# Fitting a minibinder to an ASCH domain protein

The starting design is an 84-residue minibinder, modelled with two helices and both chain ends against an ASCH domain-containing protein from Alphaproteobacteria.

Target: MTVPPAATPCRALSIKQPWAHHIVCGRKDVENRSWNTAYRGTLLVHAARSTAEDPDLIRRLDLPLGGIVGAVDVVECVTDHPSPWFFGPIGWVLANPRPLPFTLCRGRLGLFTPDLTARQWETIAVALTAGAGAS

Starting design: MDKLSPEDLAEYEALVEAILEMFAALNAAAREFRKKYPGFRGKGTYLRFMKSWLRKNGYADLLSTKLFKKMEASFFSDDDDFDQ

Computed backbone of the complex, before any changes:
Amino acid sequence: MTVPPAATPCRALSIKQPWAHHIVCGRKDVENRSWNTAYRGTLLVHAARSTAEDPDLIRRLDLPLGGIVGAVDVVECVTDHPSPWFFGPIGWVLANPRPLPFTLCRGRLGLFTPDLTARQWETIAVALTAGAGAS
Amino acid sequence: MDKLSPEDLAEYEALVEAILEMFAALNAAAREFRKKYPGFRGKGTYLRFMKSWLRKNGYADLLSTKLFKKMEASFFSDDDDFDQ
Repeated sequence: MTVPPAATPCRALSIKQPWAHHIVCGRKDVENRSWNTAYRGTLLVHAARSTAEDPDLIRRLDLPLGGIVGAVDVVECVTDHPSPWFFGPIGWVLANPRPLPFTLCRGRLGLFTPDLTARQWETIAVALTAGAGAS
Repeated sequence: MDKLSPEDLAEYEALVEAILEMFAALNAAAREFRKKYPGFRGKGTYLRFMKSWLRKNGYADLLSTKLFKKMEASFFSDDDDFDQ
């Protein structure tokens, strides 16, 4: 059963570890970029293959690479923010962090729609629904 | 390769928190700097301000650490420097 067309596939952003982890766990509430976006709402967090830390440390922290690890909501893009995570020039303000099942996929530059199978999208959609209203 | 022990993981998490407290103080100072010098918007200008501020405020030893140099490179790399 295919997902109805009214459910637009979420866009993703590739982010280096360990920052992708800190975003998904809710510690990092701003992502810094050199460019603005009008994109709002659900953003899939893709853990890039390259890392911001020593690769051996990333492995010892047991952090995944090369796939989707969670989601956030893009609330606003700002040029000034009190968060210790804001360095600019553009801060993407993030909210509602939640982990998702790891989904191996290739990253791309900028905002992108992951090239996933219908089953992978369904798994993500179910996980997003469970996280949004679990009771 | 072995995962970090719980003790080593806790130590790493404590270091991250200490660095974030420093960045919060730096960000507050940087916001005041931008109010005084609104024409300065380049990454290079911000980096020079950051290093000067850290030296003046007792964080000079941090500037030479491997951890800070790695974090500095991560903060100022291009957003689209994506590895395949």

The binder's N-terminal loop lies along target R59 to D62. Its helix 1 runs past target L57, R27 and W85 to the loop around D80. Its helix 4 meets target W19 and E53, and its acidic tail reaches target R33 to W35 and L109.

Every structure and binding effect here is computed, and none is measured. Each round makes one or two swaps in the template, the best binder so far, and is compared with it.

## The N-terminal loop and helix 1

Round 1. Does a variant with K3L and L9V lose affinity for the target?

Result: No, predicted affinity is preserved. Binder K3 forms a salt bridge with target D62, which leucine gives up while resting against target R60 and D62. Position 9 only grazes target L61, as leucine or as valine. The salt bridge appears dispensable, and the template stays as it is.

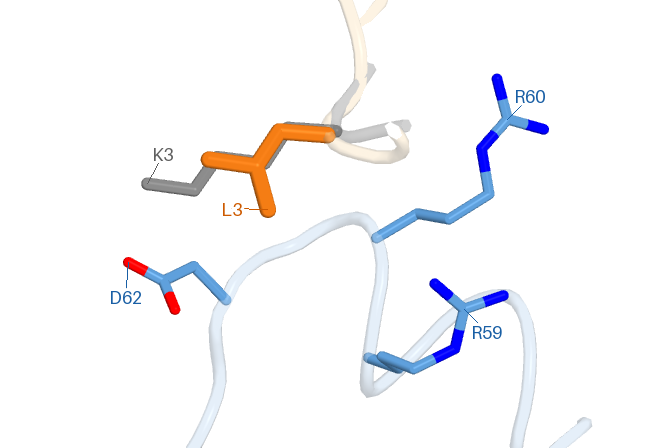
K3L near target R59, R60 and D62, with the old side chain gray, the new one orange and target residues blue. In every panel, a dashed line is a polar contact in that particular model; only those that persist from model to model count as bonds in the text.

Round 2. Suppose V16F and K36E were present. Would this become a poorer binder?

Result: No, it is predicted to be a better one. In helix 1, V16 hardly reaches target H22 and R27, whereas phenylalanine lies against both and against W85. Position 36 holds no lasting contact either way. Elsewhere, binder D2 gains a salt bridge to target R59, while binder L20 and F82 lose some packing.

A ring filling space among aromatic and arginine side chains is the likelier cause, though the swaps are not tested separately. Both enter the template.

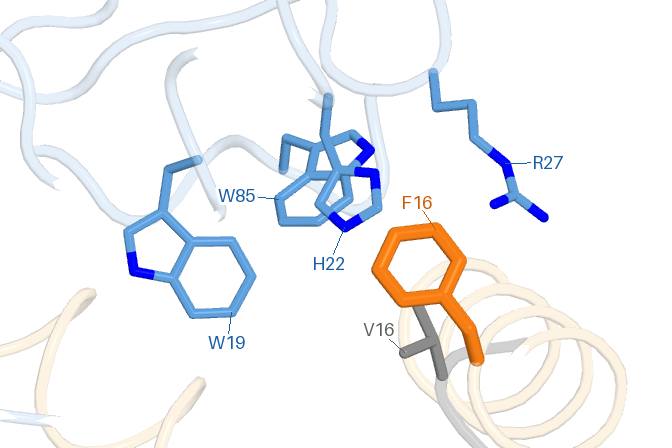
V16F among target W19, H22, R27 and W85.

Round 3. What binding outcome should we expect from F23N?

Result: Binding is likely impaired relative to the template. Binder F23, midway along helix 1, rests on target P84 and F87. With the smaller, polar asparagine, the complex cannot be modelled reliably. Lost nonpolar cover may matter in this template, which keeps its phenylalanine.

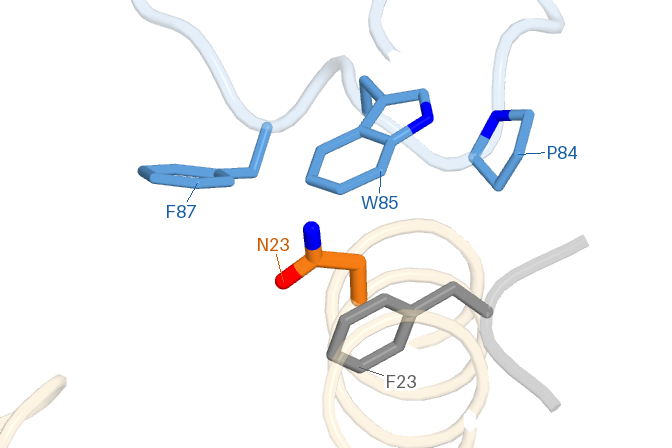
F23N beside target P84, W85 and F87.

Round 4. Are Y12W and F82Y together harmful or helpful to the complex?

Result: Harmful, by prediction. Binder Y12 in helix 1 lies against target L57 and L61, and binder F82 in the tail against target R33 and L109. One swap enlarges a ring and the other adds a hydroxyl. No dependable arrangement emerges, so we cannot divide the blame, and neither is kept.

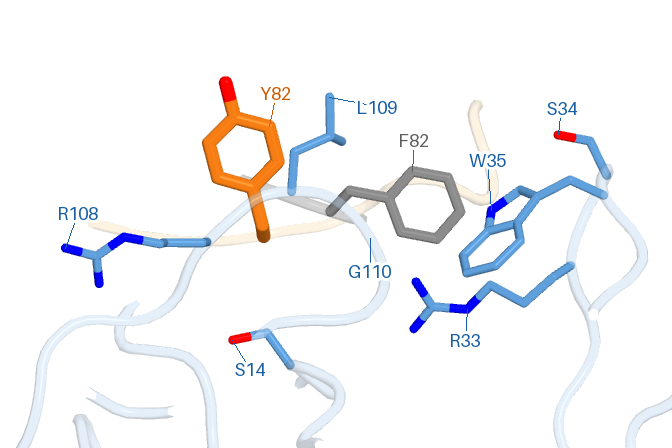
F82Y near target R33, S34, W35, R108 and L109.

## The tail, helix 4 and the edge at target D80

Round 5. Does the D83A variant lose affinity?

Result: No, computed affinity holds. Binder D83, next to last in the chain, only brushes target L109, and alanine makes no persistent contact. This carboxylate seems to contribute little, and the template is unchanged.

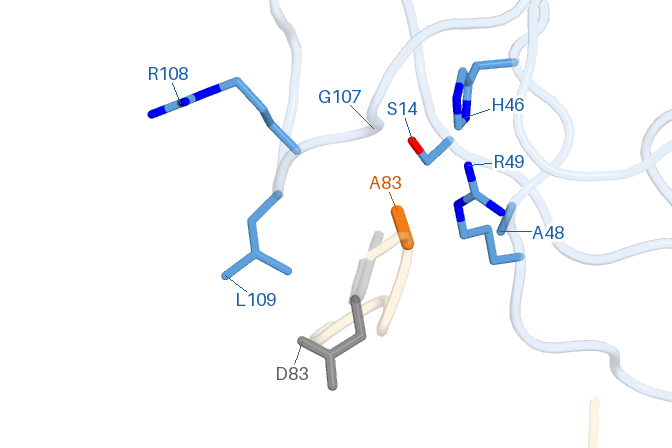
D83A near target R49, G107, R108 and L109.

Round 6. Suppose K70R were present. Would binding suffer?

Result: No, it is predicted to be about as good as before. Binder K70 in helix 4 lies against target E53 and D54. Arginine keeps these neighbours, adds target A52 and forms a salt bridge with E53, while the binder's tail picks up contacts too.

Why no benefit? Perhaps this charge pair does little more than repay the cost of shedding water. The template retains lysine.

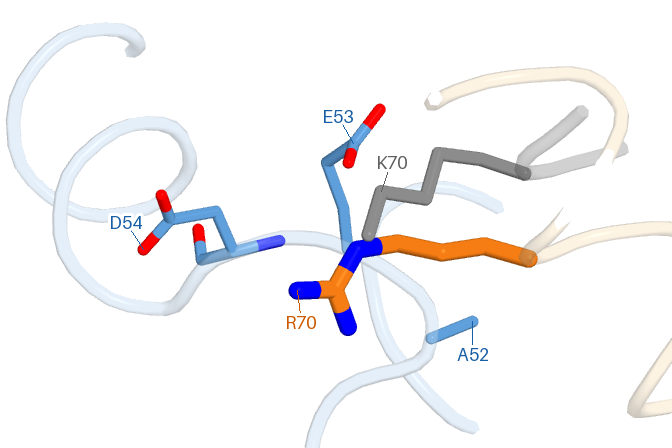
K70R beside target A52, E53 and D54.

Round 7. How should R41F compare with the template?

Result: Binding is likely improved. Position 41 sits in a binder loop, and neither arginine nor phenylalanine keeps in touch with the target. The new contact is elsewhere, between binder D81 and target L109, and hardly explains the gain. An effect on the binder's own shape is possible. R41F joins the template.

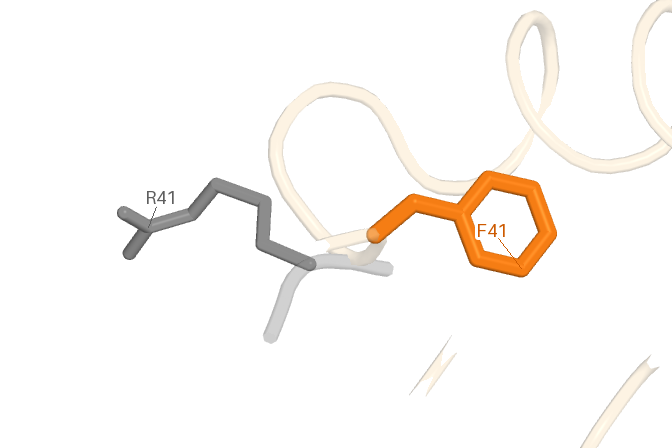
R41F, with the old binder laid onto the new pose and no target residue close enough to draw.

Round 8. Is R34F harmful or helpful?

Result: Very harmful in the prediction. Binder R34, late in helix 1, forms a salt bridge with target D80. Phenylalanine has no charge to offer that carboxylate, and the variant cannot be placed on the target with confidence. This charge pair appears to matter much more than the one at binder position 3. Arginine stays.

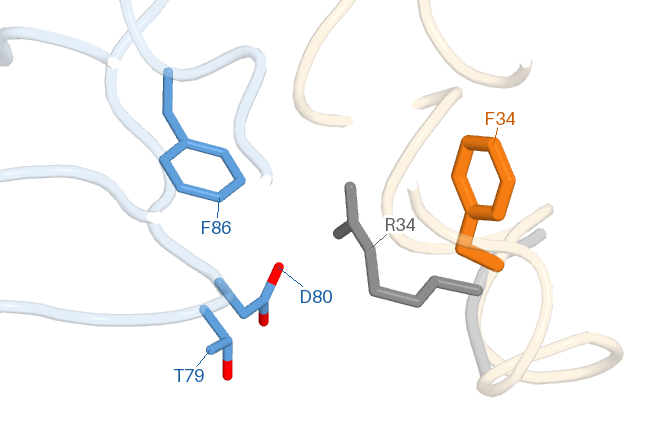
R34F near target T79, D80 and F86, with the variant laid onto the earlier design's pose.

Round 9. Does the L67E variant lose affinity?

Result: Yes, predicted affinity falls sharply. Binder L67 in helix 4 makes only glancing contact with target W19, and the glutamate variant yields no trustworthy complex. So light a contact scarcely accounts for the loss. The charge may sit poorly beside the tryptophan, or leucine may be needed to support the binder's fold. The swap is dropped.

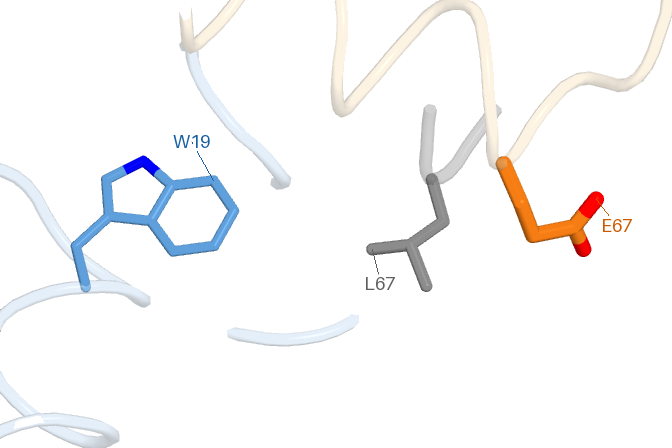
L67E beside target W19.

## Around target H22, W19 and F87

Round 10. Suppose Y12D were present. Would this become a poorer binder?

Result: Yes, a far poorer one by computation. In the current template, binder Y12 hydrogen-bonds to target H22 and leans on L57. Aspartate is much shorter and would bring a charge toward leucine side chains, a plausible reason why its binding arrangement is left uncertain. Tyrosine remains.

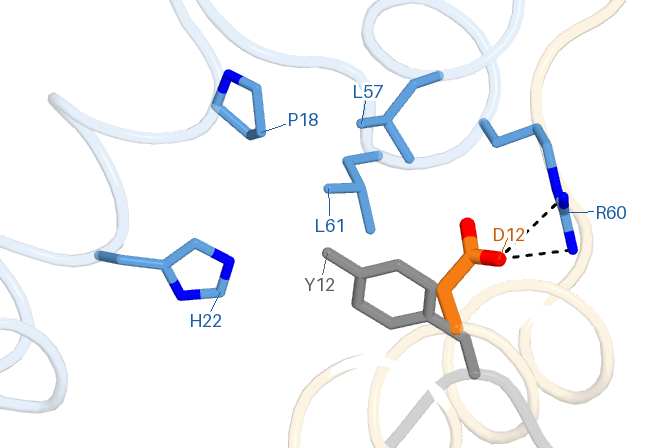
Y12D among target P18, H22, L57, R60 and L61.

Round 11. What should we expect from F76Y?

Result: Binding is likely impaired. Binder F76, in the loop after helix 4, rests against target F87, while tyrosine meets target P89 instead. Binder S74 loses its hydrogen bond to target W19, binder F75 leaves target W85, and binder D81 approaches the like charge of target E31.

New contacts from binder L67 to target W19 and from binder D78 to target S34 evidently do not compensate. The added hydroxyl seems to unsettle the loop, and the template is unchanged.

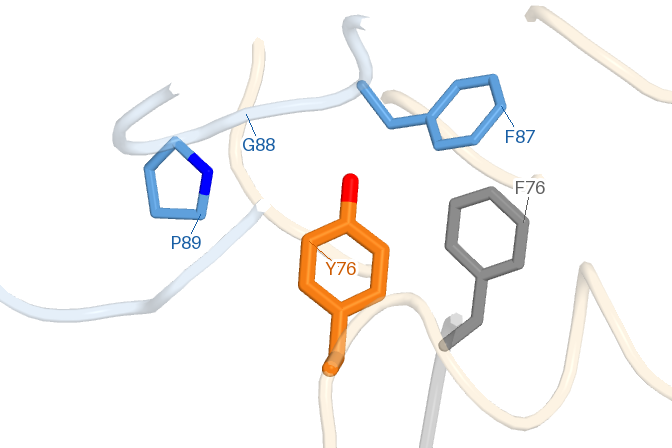
F76Y beside target F87, G88 and P89.

Round 12. Is Y12W on its own harmful or helpful?

Result: It is predicted to be severely harmful. The swap replaces the binder tyrosine that bonds to target H22 and touches L57, and no reliable pose is found. Since both aspartate and tryptophan fare badly, the site probably needs tyrosine's particular size and hydroxyl placement. Y12W could also account for round 4, although that template was different and F82Y remains untested alone. We keep Y12.

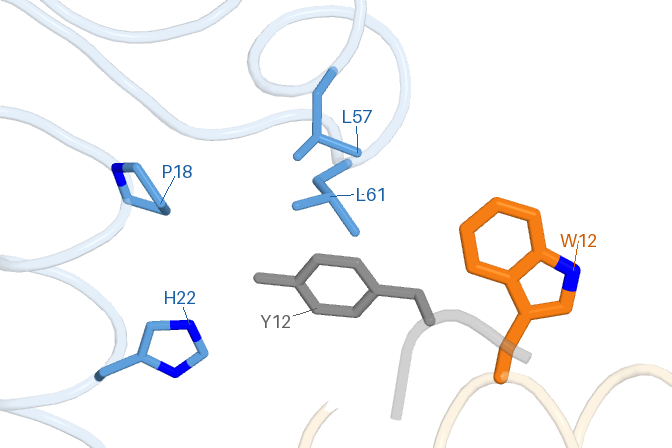
Y12W near target P18, H22, L57 and L61, with the variant laid onto the earlier design's pose.

Round 13. Does the M71K variant lose affinity?

Result: Yes, the computed loss is large. Binder M71 in helix 4 nestles against target W19 and W85. Lysine is similarly long and flexible but ends in a charge, and its complex cannot be modelled with any assurance. Burying that charge against the tryptophans is probably costly, so methionine stays.

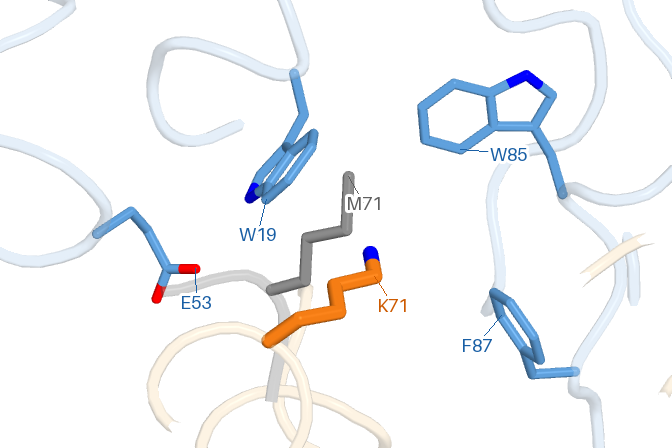
M71K among target W19, E53, W85 and F87.

Round 14. Suppose F76L were present. Would binding weaken?

Result: Yes, it is expected to. Leucine does not sustain binder F76's contact with target F87, and binder F75 again loses target W85. Taken with round 11, this suggests that the loop is best seated by a plain aromatic ring, with leucine too small and tyrosine too polar or too long. The template keeps F76.

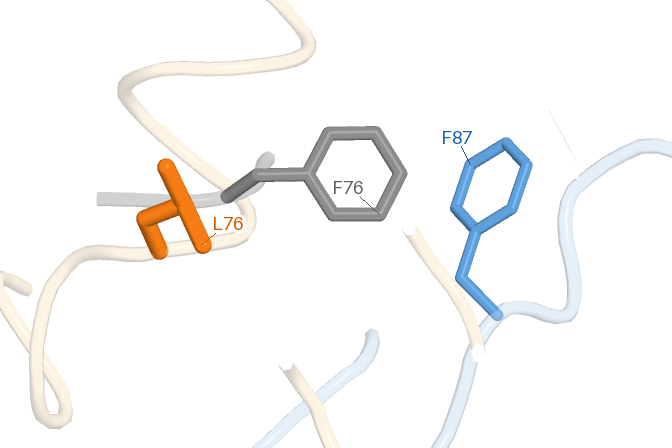
F76L beside target F87.

## Helix 4, helix 1 and the chain ends

Round 15. How should K70L compare with the template?

Result: Binding is likely improved. Where binder K70 lies against target E53 and D54, leucine contacts target P18, W19, A52 and E53. The acidic neighbours might suggest a positive charge, yet arginine brought no predicted gain. The useful feature seems to be the nonpolar surface just beside them. K70L is carried forward.

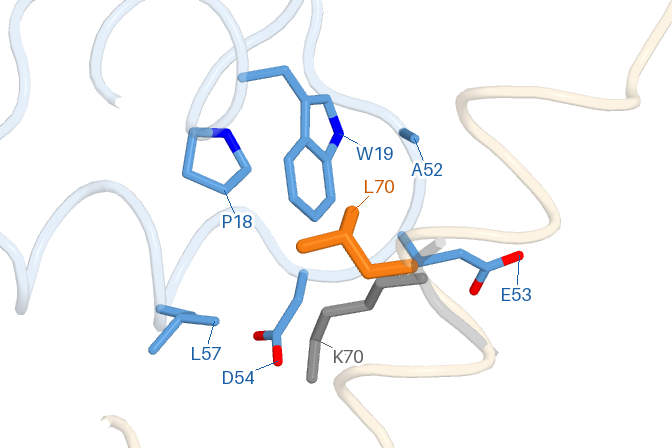
K70L among target P18, W19, A52, E53, D54 and L57.

Round 16. Are D2E and M71I together harmful or helpful?

Result: The pair is predicted to harm the complex. Binder position 2 keeps its backbone hydrogen bond to target R60, and position 71 still touches target W19, so the contacts leave the loss unexplained. Branched isoleucine may fit helix 4 less well than methionine, but either swap could be responsible. Neither is kept.

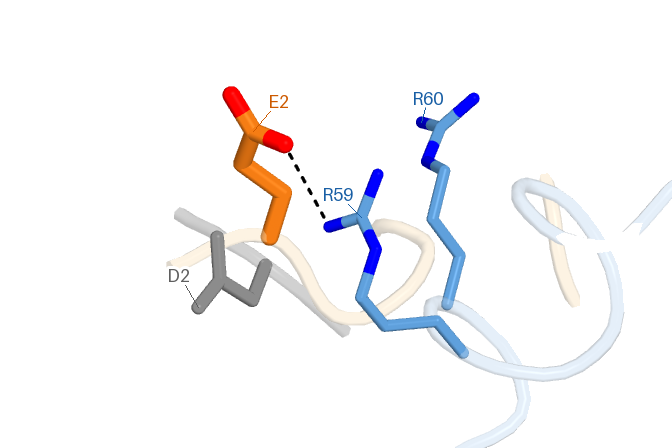
D2E near target R59 and R60.

Round 17. Does F23N, made in the present template, lose affinity?

Result: No, this time it gains predicted affinity. Asparagine keeps phenylalanine's contacts with target P84 and F87 and adds a hydrogen bond to the P84 backbone. Binder Y12 settles against target H22 and binder L70 against target D54, while binder L67 gains contact with target W19 as binder L70 and S74 lose it.

What differs from round 3? The template now carries R41F and K70L, which may hold the binder where the amide can find its partner. A swap's effect can depend on the rest of the design. F23N enters the template.

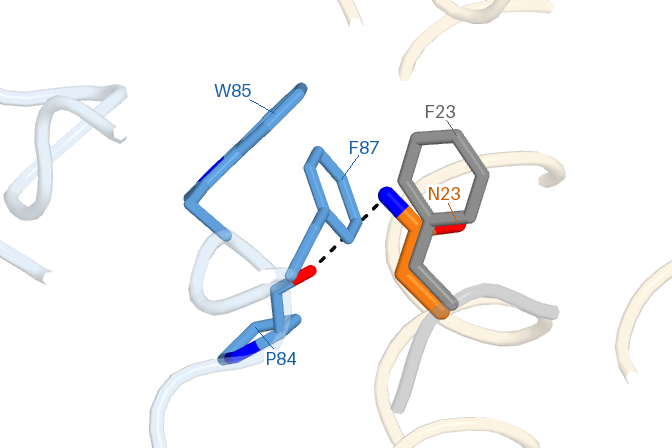
F23N beside target P84, W85 and F87.

Round 18. Suppose F16I were present. Would this become a poorer binder?

Result: Yes, the prediction is a poorer one. Isoleucine touches the same target residues, H22, R27 and W85, but helix 1's other contacts shift. Binder Y12 loses its packing against target H22, and binder N23 against target P84, while hydrogen bonds from binder N23, N27 and R31 to the target backbone rearrange. A flat ring probably fills this site better than a branched chain, consistent with round 2. F16 stays.

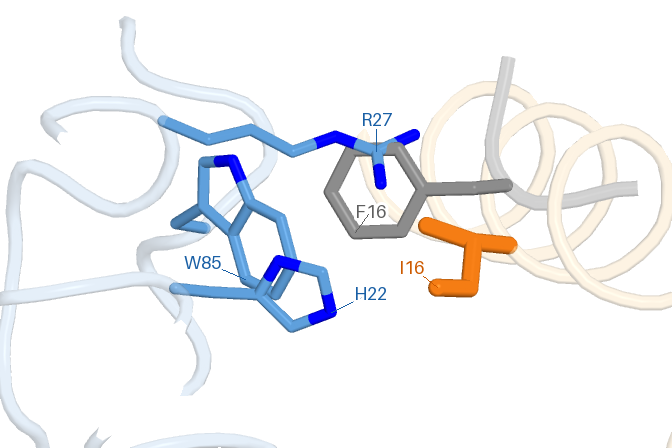
F16I among target H22, R27 and W85.

Round 19. What outcome should we expect from D81E with D83S?

Result: Binding is likely comparable to the template's. Binder D81 only skims target K16, and glutamate holds no regular contact. Position 83 stays clear of the target with either side chain. These tail positions appear tolerant, and the template stands.

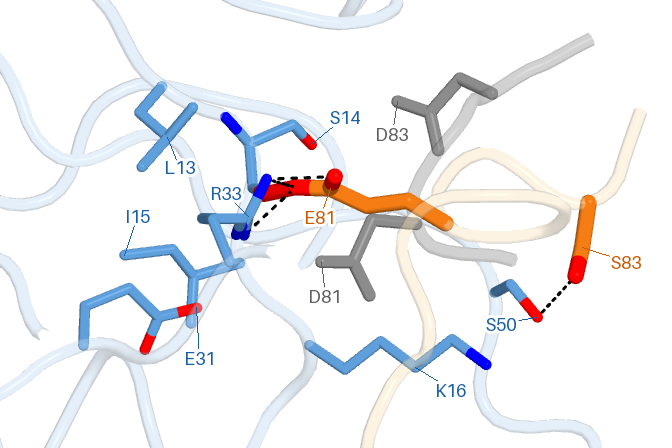
D81E and D83S near target S14, K16, E31, R33 and S50.

## What the target asks of a binder

The best design is the template from round 17, carrying V16F, F23N, K36E, R41F and K70L. It is predicted to bind far better than the start, with a confidently modelled interface.

Final design: MDKLSPEDLAEYEALFEAILEMNAALNAAAREFRKEYPGFFGKGTYLRFMKSWLRKNGYADLLSTKLFKLMEASFFSDDDDFDQ

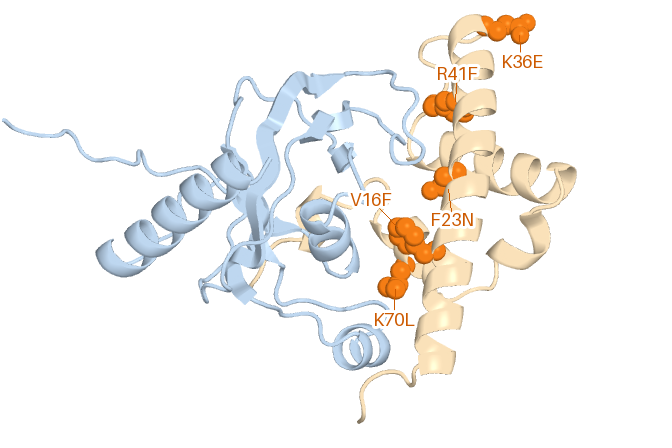
The whole final complex, with the target pale blue, the binder pale orange and side chains that differ from the start as orange spheres.

Along binder helix 1, the predictions favor tyrosine at 12 for target H22, phenylalanine at 16 for target H22, R27 and W85, and arginine at 34 for target D80. They favor asparagine at 23, bonding to the target P84 backbone, but only in the template carrying F41 and L70. Binder E13 and E17 also pair with target R27, and binder N27 and R31 hold the target's D80 to S83 loop, though no round tests them.

Around helix 4, they favor nonpolar side chains: binder L67 and M71 against target W19, L70 by target P18 and E53, and F76 near the target's F87 to P89 loop. Binder F41 is favored for reasons the contacts do not reveal, while positions 3, 9, 81 and 83 tolerate the swaps tried.

The predictions argue against placing charges at binder 67 or 71, removing the charge at 34, or changing the rings at 12, 16 and 76. They favor a close fit to the target's aromatic surface, with polar groups set precisely at its edges.